The binder covers a patch of a bacterial NifU family protein where the exposed edge of the C-terminal strand lies beside a helix and the loop leading into it. A strand edge offers backbone hydrogen bonds, and the methionine, leucine and proline side chains around this one offer nonpolar surface.

The target sequence is: MSDLVQIVAEPTPNPNSMKFSWGSPVLDEGGPFDFPNAAAAEKSSPLAARIFRQNGVLGVFIARDFVSVTRHPGVGWEGLQGGIADVLREHVASGEAAVSAEAVTAPPAADPGDIESRIRAILDRDIRPAVAMDGGDIQFVGYNAGVVMLQMKGSCSGCPSSTATLKMGVENRLRQEIPEITEVLAMM

The starting design, an 88-residue minibinder, is: SNHIPEAKLIEDKDGNIYRVTLRVKKSEYDRVADKMFEFFRDINEEIERLGEPSKKDVERIIEKFREFARKQKGVKVEVDVKILKENQ

Predicted structure:
């Protein structure tokens, strides 16, 4: 009996994001939809809410033909990927809609994986070379709901005044190109 | 933004992920910056000693953030706690 749907999981250019599909539409109409936290998911998407129950999920993006999941960087894909695939198989078998009818009228959301790629590009191009001249580094930790999380390394982490000045400069630079960003956090 | 936010991500043994953020006005940051640096260092050492903190351990750590904020005379330190992942 071959009635089980096969979930295809594909890496993306963002290592903290994974794309899932199964050869048929996820959405019948509307979207894409971005769920930056479990509370947003509980409001509008039973599917996204179930995905958020998996360990280490920071975001769910639902497009017409795929679902993209963003993980906490400290959580490996090995167990998480399988858990997400199980949720998706159950969803497909249920025949239920991925999002509520009320959510269908919302404007299309930007893919948060695209925003992370833009953040990494700006950091690599504009920020990390200058910081490296001073013996430091800045690592991207994550992006969620307008909030960018960065880890300061080396000389950047050892002096509170220098760290604050650098963080504000990084925030200004990122927000110039990505107006969706509302805050940049220094992870300690 | 007129605030300097500094944060810690904490994962408990059940896979829940918390973000605890301290926020201080930019104009007041230098007055508390050294104390905040020492506080985060102490928190990091405690988390390392715990290895896999329980939910109760994380609640205790969060209370330490709130106590630190309350102890700062003349500088308002705001504490924000977000649960980024809740495992059921």
């Amino acid at each position: 009996m071959s009635d089980l749907v096969q979930i295809v999981a594909e890496p993306t250019p963002n290592p903290n994001s994974m794309k899932f599909s199964w050869g048929s539409p996820v959405l019948d109409e509307g979207g894409p939809f971005d769920f930056p936290n479990a509370a947003a998911a509980e409001k509008s998407s039973p599917l996204a809410a179930r995905i958020f129950r998996q360990n280490g999920v920071l975001g769910v993006f639902i497009a017409r033909d795929f679902v993209s999941v963003t993980r906490h960087p400290g959580v490996g894909w090995e167990g998480l990927q399988g858990g997400i695939a199980d949720v998706l198989r159950e969803h497909v078998a249920s025949g239920e809609a991925a999002v509520s009818a009320e959510a269908v009228t919302a404007p299309p959301a930007a893919d948060p994986g695209d925003i992370e790629s833009r953040i990494r590009a700006i950091l690599d191009r504009d920020i990390r070379p200058a910081v490296a001249m001073d013996g430091g580094d800045i690592q991207f930790v994550g992006y969620n709901a307008g909030v960018v999380m960065l880890q300061m390394k080396g000389s950047c982490s050892g002096c509170p005044s220098s760290t604050a000045t650098l963080k504000m400069g990084v925030e200004n630079r990122l927000r110039q190109e990505i107006p969706e960003i509302t805050e940049v956090l220094a992870m300690m | 933004s007129n605030h300097i936010p500094e944060a810690k991500l904490i994962e408990d043994k059940d896979g829940n992920i918390y973000r605890v953020t301290l926020r201080v006005k930019k104009s007041e940051y230098d007055r508390v910056a050294d104390k905040m640096f020492e506080f985060f260092r102490d928190i990091n050492e405690e988390i390392e000693r715990l290895g896999e903190p329980s939910k109760k351990d994380v609640e205790r750590i969060i209370e330490k953030f709130r106590e630190f904020a309350r102890k700062q005379k003349g500088v308002k330190v705001e504490v924000d706690v977000k649960i980024l992942k809740e495992n059921q």

Every structure and binding verdict here comes from computation, not measurement. The binder's first strand pairs with target A186 and M188, while its helix meets target P160 and A164. All mutations are in the binder, and each mutant is compared with the parent sequence, the best design so far.

## L9I/R19Y

L9, on the first strand, rests against target H72 and M187, and R19, on the second, against target L185. I'd call L9I/R19Y a heavy loser for predicted binding. No reliable complex emerges, so contacts cannot show which mutation is responsible.

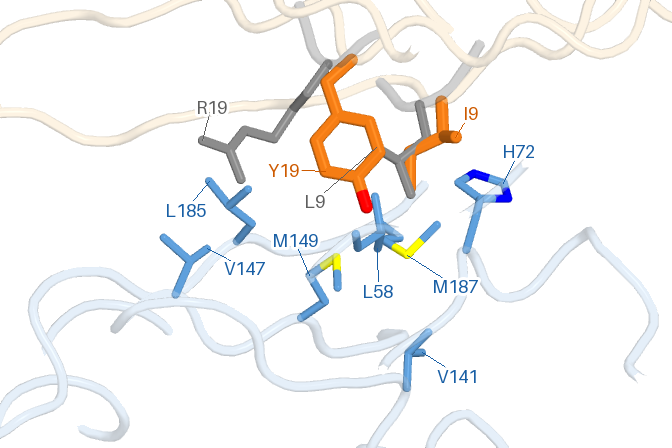
L9I/R19Y near target H72, L185 and M187, with old side chains gray, new ones orange and target residues blue. Only one of the repeated predictions is pictured each time, with dashes for its possible hydrogen bonds; the text counts only contacts that most of the models share.

## E6G/A7I/R19F

E6 touches target M188, and R19 target L185. A7 lies against target L185 and M187 and makes backbone hydrogen bonds to target A186 and M188. Predicted binding is severely impaired, and the binder's placement becomes uncertain. Glycine may loosen the pairing strand, or isoleucine may crowd it.

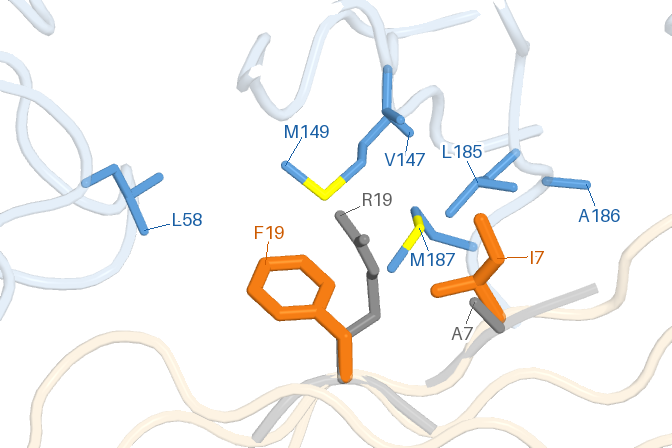
A7I and R19F beside target M149, L185 and M187.

## P5K/E6Q/R23D

P5 contacts target E183 and L185 and pairs with the backbone of target A186. E6 touches target M188, and R23 forms a salt bridge with target E183. All told, this mutant is expected to bind far more weakly. It has no dependable modelled position, but aspartate could plausibly repel target E183.

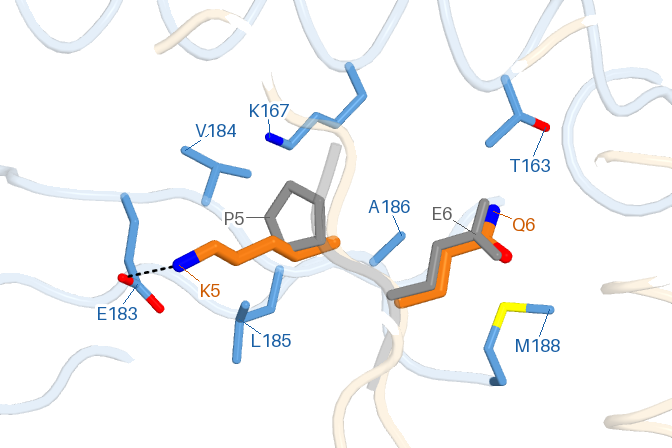
P5K and E6Q near target K167, E183, L185 and M188.

## E11V/R23K/K85R

E11 grazes target N55 and V75, and R23 pairs with target E183. K85, on the third strand, bonds to the backbone of target F52 and Q54 and touches target N55 and G56. The prediction makes this mutant a loser by a wide margin. Two of the mutations preserve charge, and without a credible complex the loss is unexplained.

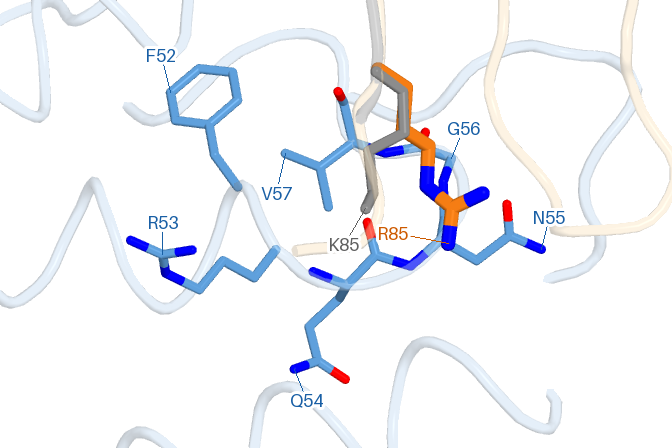
K85R beside target F52, Q54, N55 and G56.

## A7P/I17A

A7 pairs with the target's strand edge, and I17, on the second strand, leans on target H72. In predicted binding, the mutant is greatly impaired. No convincing arrangement is found. Proline lacks a backbone amide hydrogen and probably interrupts the pairing, although shortening I17 may also contribute.

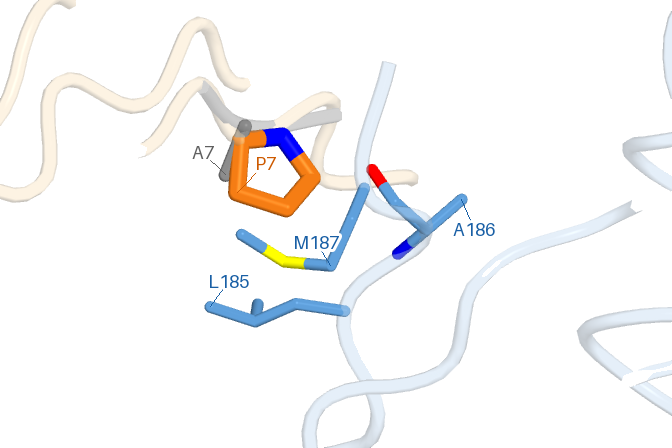
A7P against target L185, A186 and M187.

## H3K/L84F

H3, early in the first strand, brushes target K167 and M168, while L84, on the third, contacts target L58. All told, H3K/L84F binds much more weakly in the model. Its docking is unresolved, so repulsion between the new lysine and target K167 is only a guess.

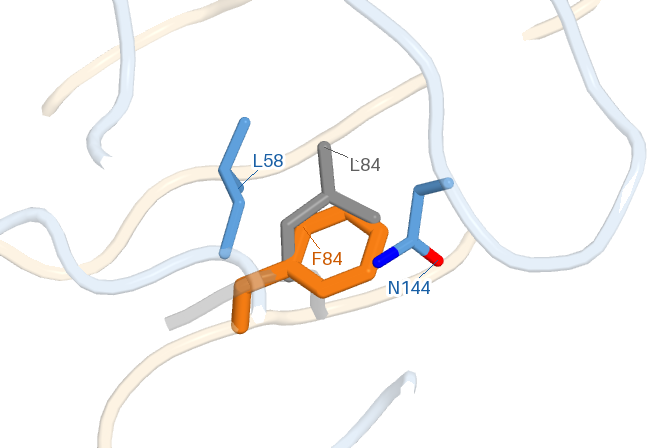
L84F with target L58 and N144.

## P5A/T21V/D34E

P5 sits against target E183 and L185 and bonds to target A186. T21, on the second strand, just reaches target L185, and D34, on the helix, just reaches target P160. I'd call this mutant a predicted winner, and it becomes the parent sequence.

A5 gives up proline's packing but keeps the backbone bond, V21 now rests on target L185, and E34 remains marginal. Elsewhere, the backbone of S1 gains a hydrogen bond to target E171, while Y29 loses its packing against target P160. Replacing threonine's hydroxyl with a methyl probably suits the neighbouring leucine, though no mutation is tested alone.

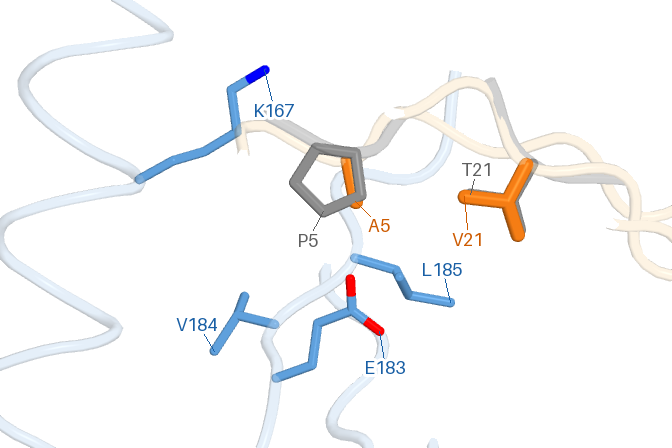
P5A and T21V near target E183, V184 and L185.

## A5S/A7M

Both alanines hydrogen-bond to the target's strand edge, and A7 also fits against target L185 and M187. Binding is predicted to be sharply impaired. The model cannot place this mutant reliably, perhaps because methionine needs more room than the paired strands allow.

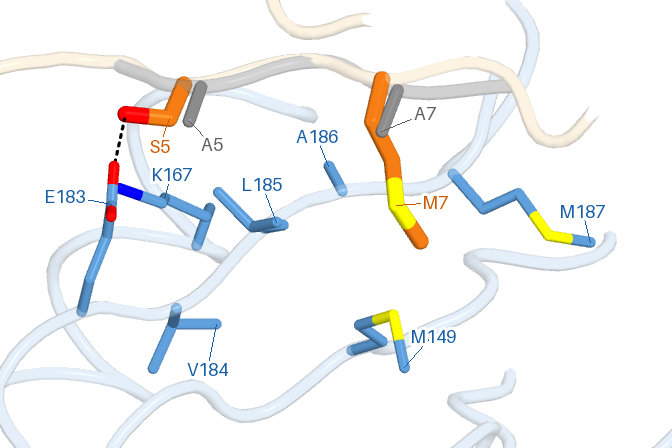
A5S/A7M along target L185, A186 and M187.

## E6L/M36I

In the parent sequence, E6 forms a salt bridge with target K167 and touches target M188. M36, on the helix, has no consistent target contact. All told, E6L/M36I is predicted to bind far more strongly, and both mutations are carried forward.

L6 loses the salt bridge but still lies against target M188. Y29 regains its packing with target P160 and bonds to that residue's backbone, and K82 gains a hydrogen bond to target N144. Leucine may be a better neighbour for methionine than a charged group is. I36 still makes no lasting contact but could adjust the binder's own packing, so the credit cannot be divided.

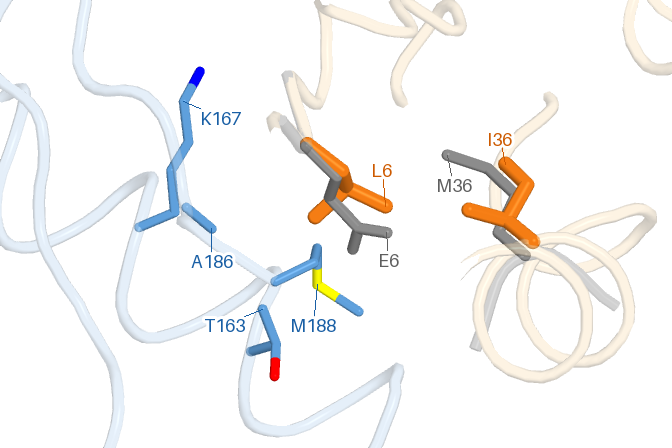
E6L/M36I with target T163, K167 and M188.

## I4E/A5V/F37M

I4 contacts target A164 and M168, and A5 pairs with target A186. F37, on the helix, nestles among target G158, C159, P160, T163 and M188. I'd call this mutant a decisive loser in the prediction. No trustworthy complex results. A charge against nonpolar surface and the loss of a well-enclosed ring are both plausible causes.

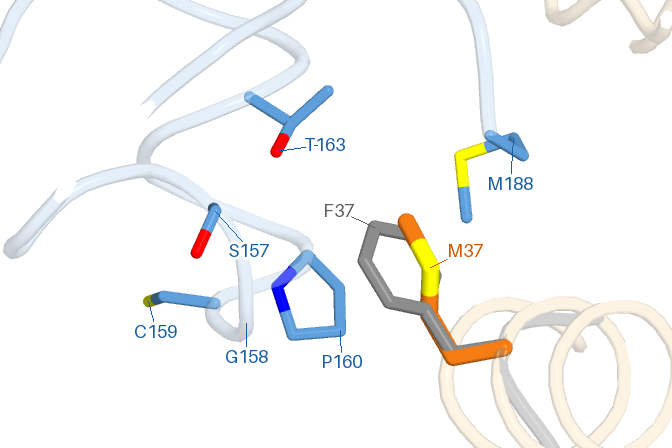
F37M among target G158, C159, P160, T163 and M188.

## S1A/F37E/N44L

The backbone of S1 bonds to target E171, F37 fills the site beside target P160, and N44, further along the helix, bonds to the backbone of target M188. Computed binding is badly impaired.

All three new residues merely skim the target, and the hydrogen bonds from K8 to target M188 and from K82 to target N144 disappear. Glutamate is probably too polar for the ring's site, and leucine's side chain cannot replace asparagine's hydrogen bond.

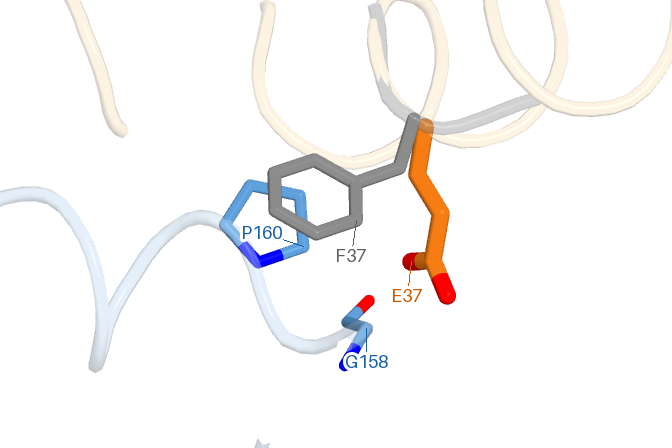
F37E beside target G158 and P160.

## A7W/K82Y

A7 sits against target L185 and M187, and K82, on the third strand, bonds to target N144. Overall, this mutant is expected to bind far more weakly. It finds no settled position. Tryptophan may force the paired strands apart, and tyrosine may forfeit the lysine's bond.

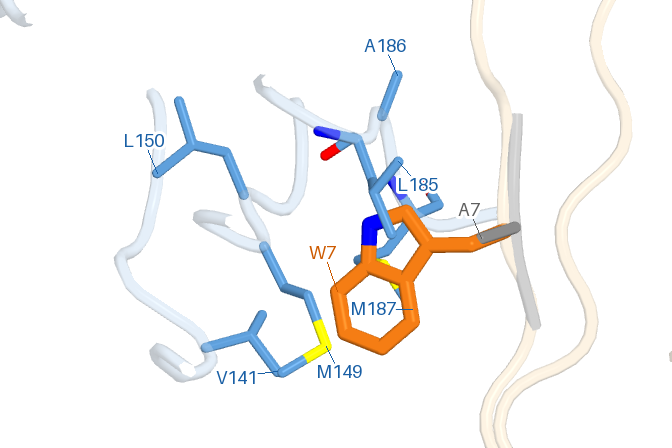
A7W near target M149, L185 and M187.

## F37Y/F40L

Both helix phenylalanines touch target M188, and F37 also meets target G158, C159, P160 and T163. I'd call F37Y/F40L a major loser for modelled binding.

Y37 hydrogen-bonds to target T163 and keeps most of the packing, though not with target G158, while L40 still reaches target M188. These modest changes do not readily explain so large a loss. Burying a hydroxyl may be costly, or leucine may fill its space less well.

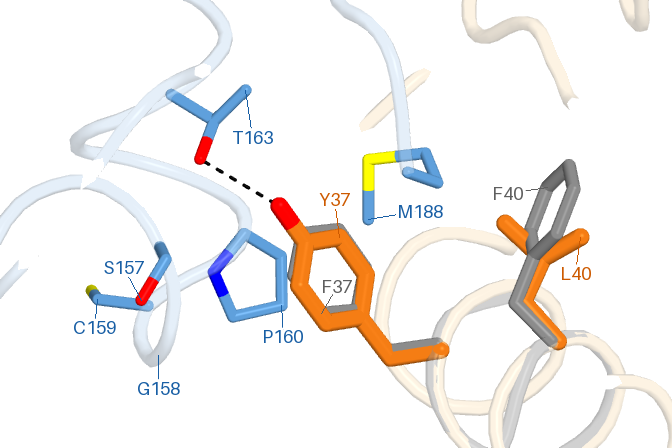
F37Y/F40L with target C159, P160, T163 and M188.

## A7L/L9I

A7 contacts target L185 and M187, and L9 now lies against target M149 and M187. In predicted binding, the mutant is severely impaired, with no reliable placement. Every replacement of A7 has accompanied this result, which suggests a tight space. However, L9I also appeared in an earlier losing mutant and may share the blame.

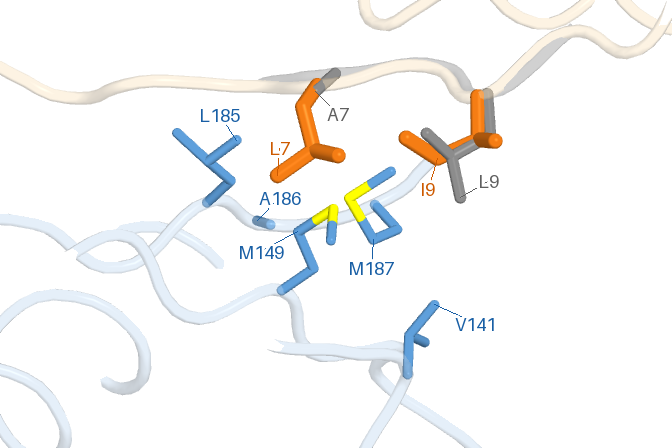
A7L/L9I beside target M149, L185 and M187.

## S1R/Y29M

S1 bonds through its backbone to target E171. Y29 covers target P160 and A164 and bonds to the proline's backbone. All told, S1R/Y29M is computed to bind much more weakly.

R1 lies against target R175, bringing like charges together, and M29 only grazes target A164. F37 loses target G158, and K82 its bond to target N144. Both repulsion and the missing ring probably contribute.

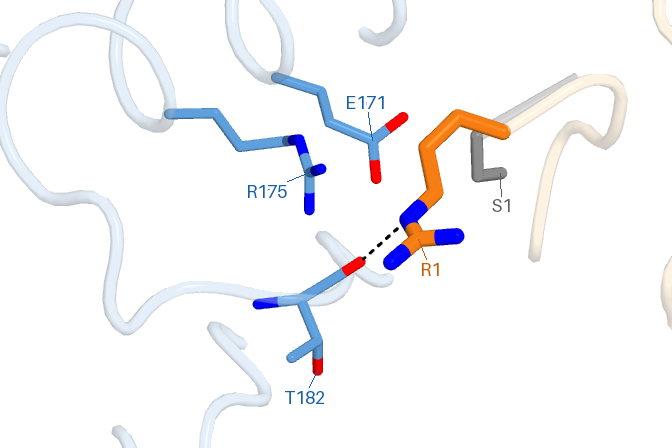
S1R near target E171, R175 and T182.

## L6I/Y29F/F37R

L6 touches target M188, Y29 meets target P160 and A164, and F37 spans the site from target G158 to target M188. The prediction makes this mutant a heavy loser.

I6 and F29 keep their packing, but F29 has no hydroxyl to bond with target P160. R37 retains only target G158 and P160, and S1 loses its bond to target E171. A charge in the ring's largely nonpolar site is a likely cause, though it is not isolated.

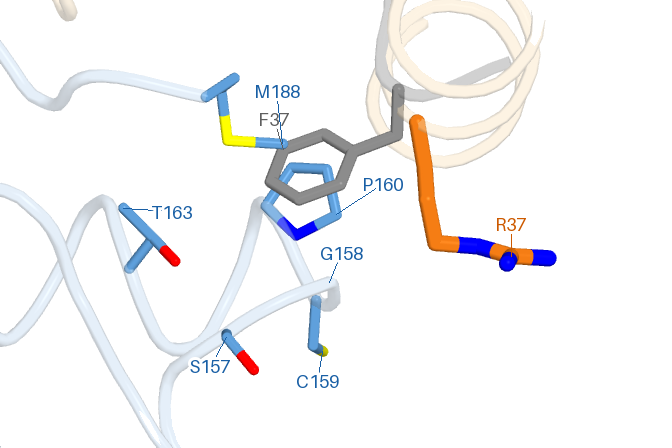
F37R with target G158, P160, T163 and M188.

## What the target wants

The best design overall is P5A/E6L/T21V/D34E/M36I, predicted to bind far better than the start: SNHIALAKLIEDKDGNIYRVVLRVKKSEYDRVAEKIFEFFRDINEEIERLGEPSKKDVERIIEKFREFARKQKGVKVEVDVKILKENQ

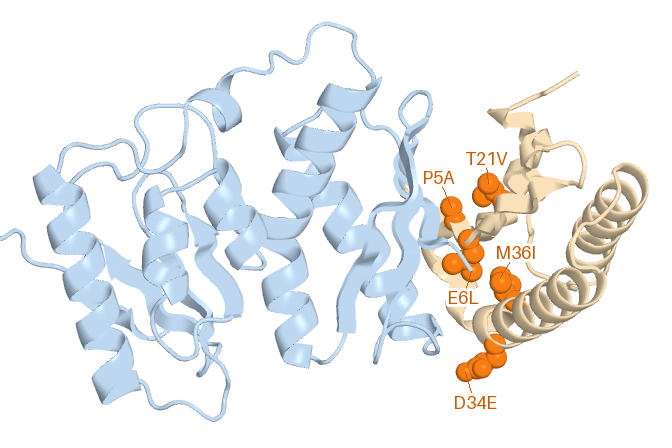
The final complex, with the target pale blue, the binder pale orange and side chains changed from the start as orange spheres.

The predictions favor a binder strand that pairs with target A186 and M188 through positions 5 and 7, with alanine at both. Nonpolar side chains surround this pairing: I4 against target A164 and M168, L6 against target M188, L9 against target M149 and M187, and V21 against target L185. On the binder's helix, they favor tyrosine at 29 over target P160, phenylalanine at 37 between target P160 and M188, and phenylalanine at 40 on target M188. Polar links from R23 to target E183, N44 to target M188 and K82 to target N144 complement the packing.

Because the mutations come in groups, each preference is an inference. The predictions argue most consistently against bulk or proline at position 7 and against replacing F37, whether with a charged, flexible or hydroxyl-bearing side chain. More tentatively, they discourage placing like charges beside target R175 or E183.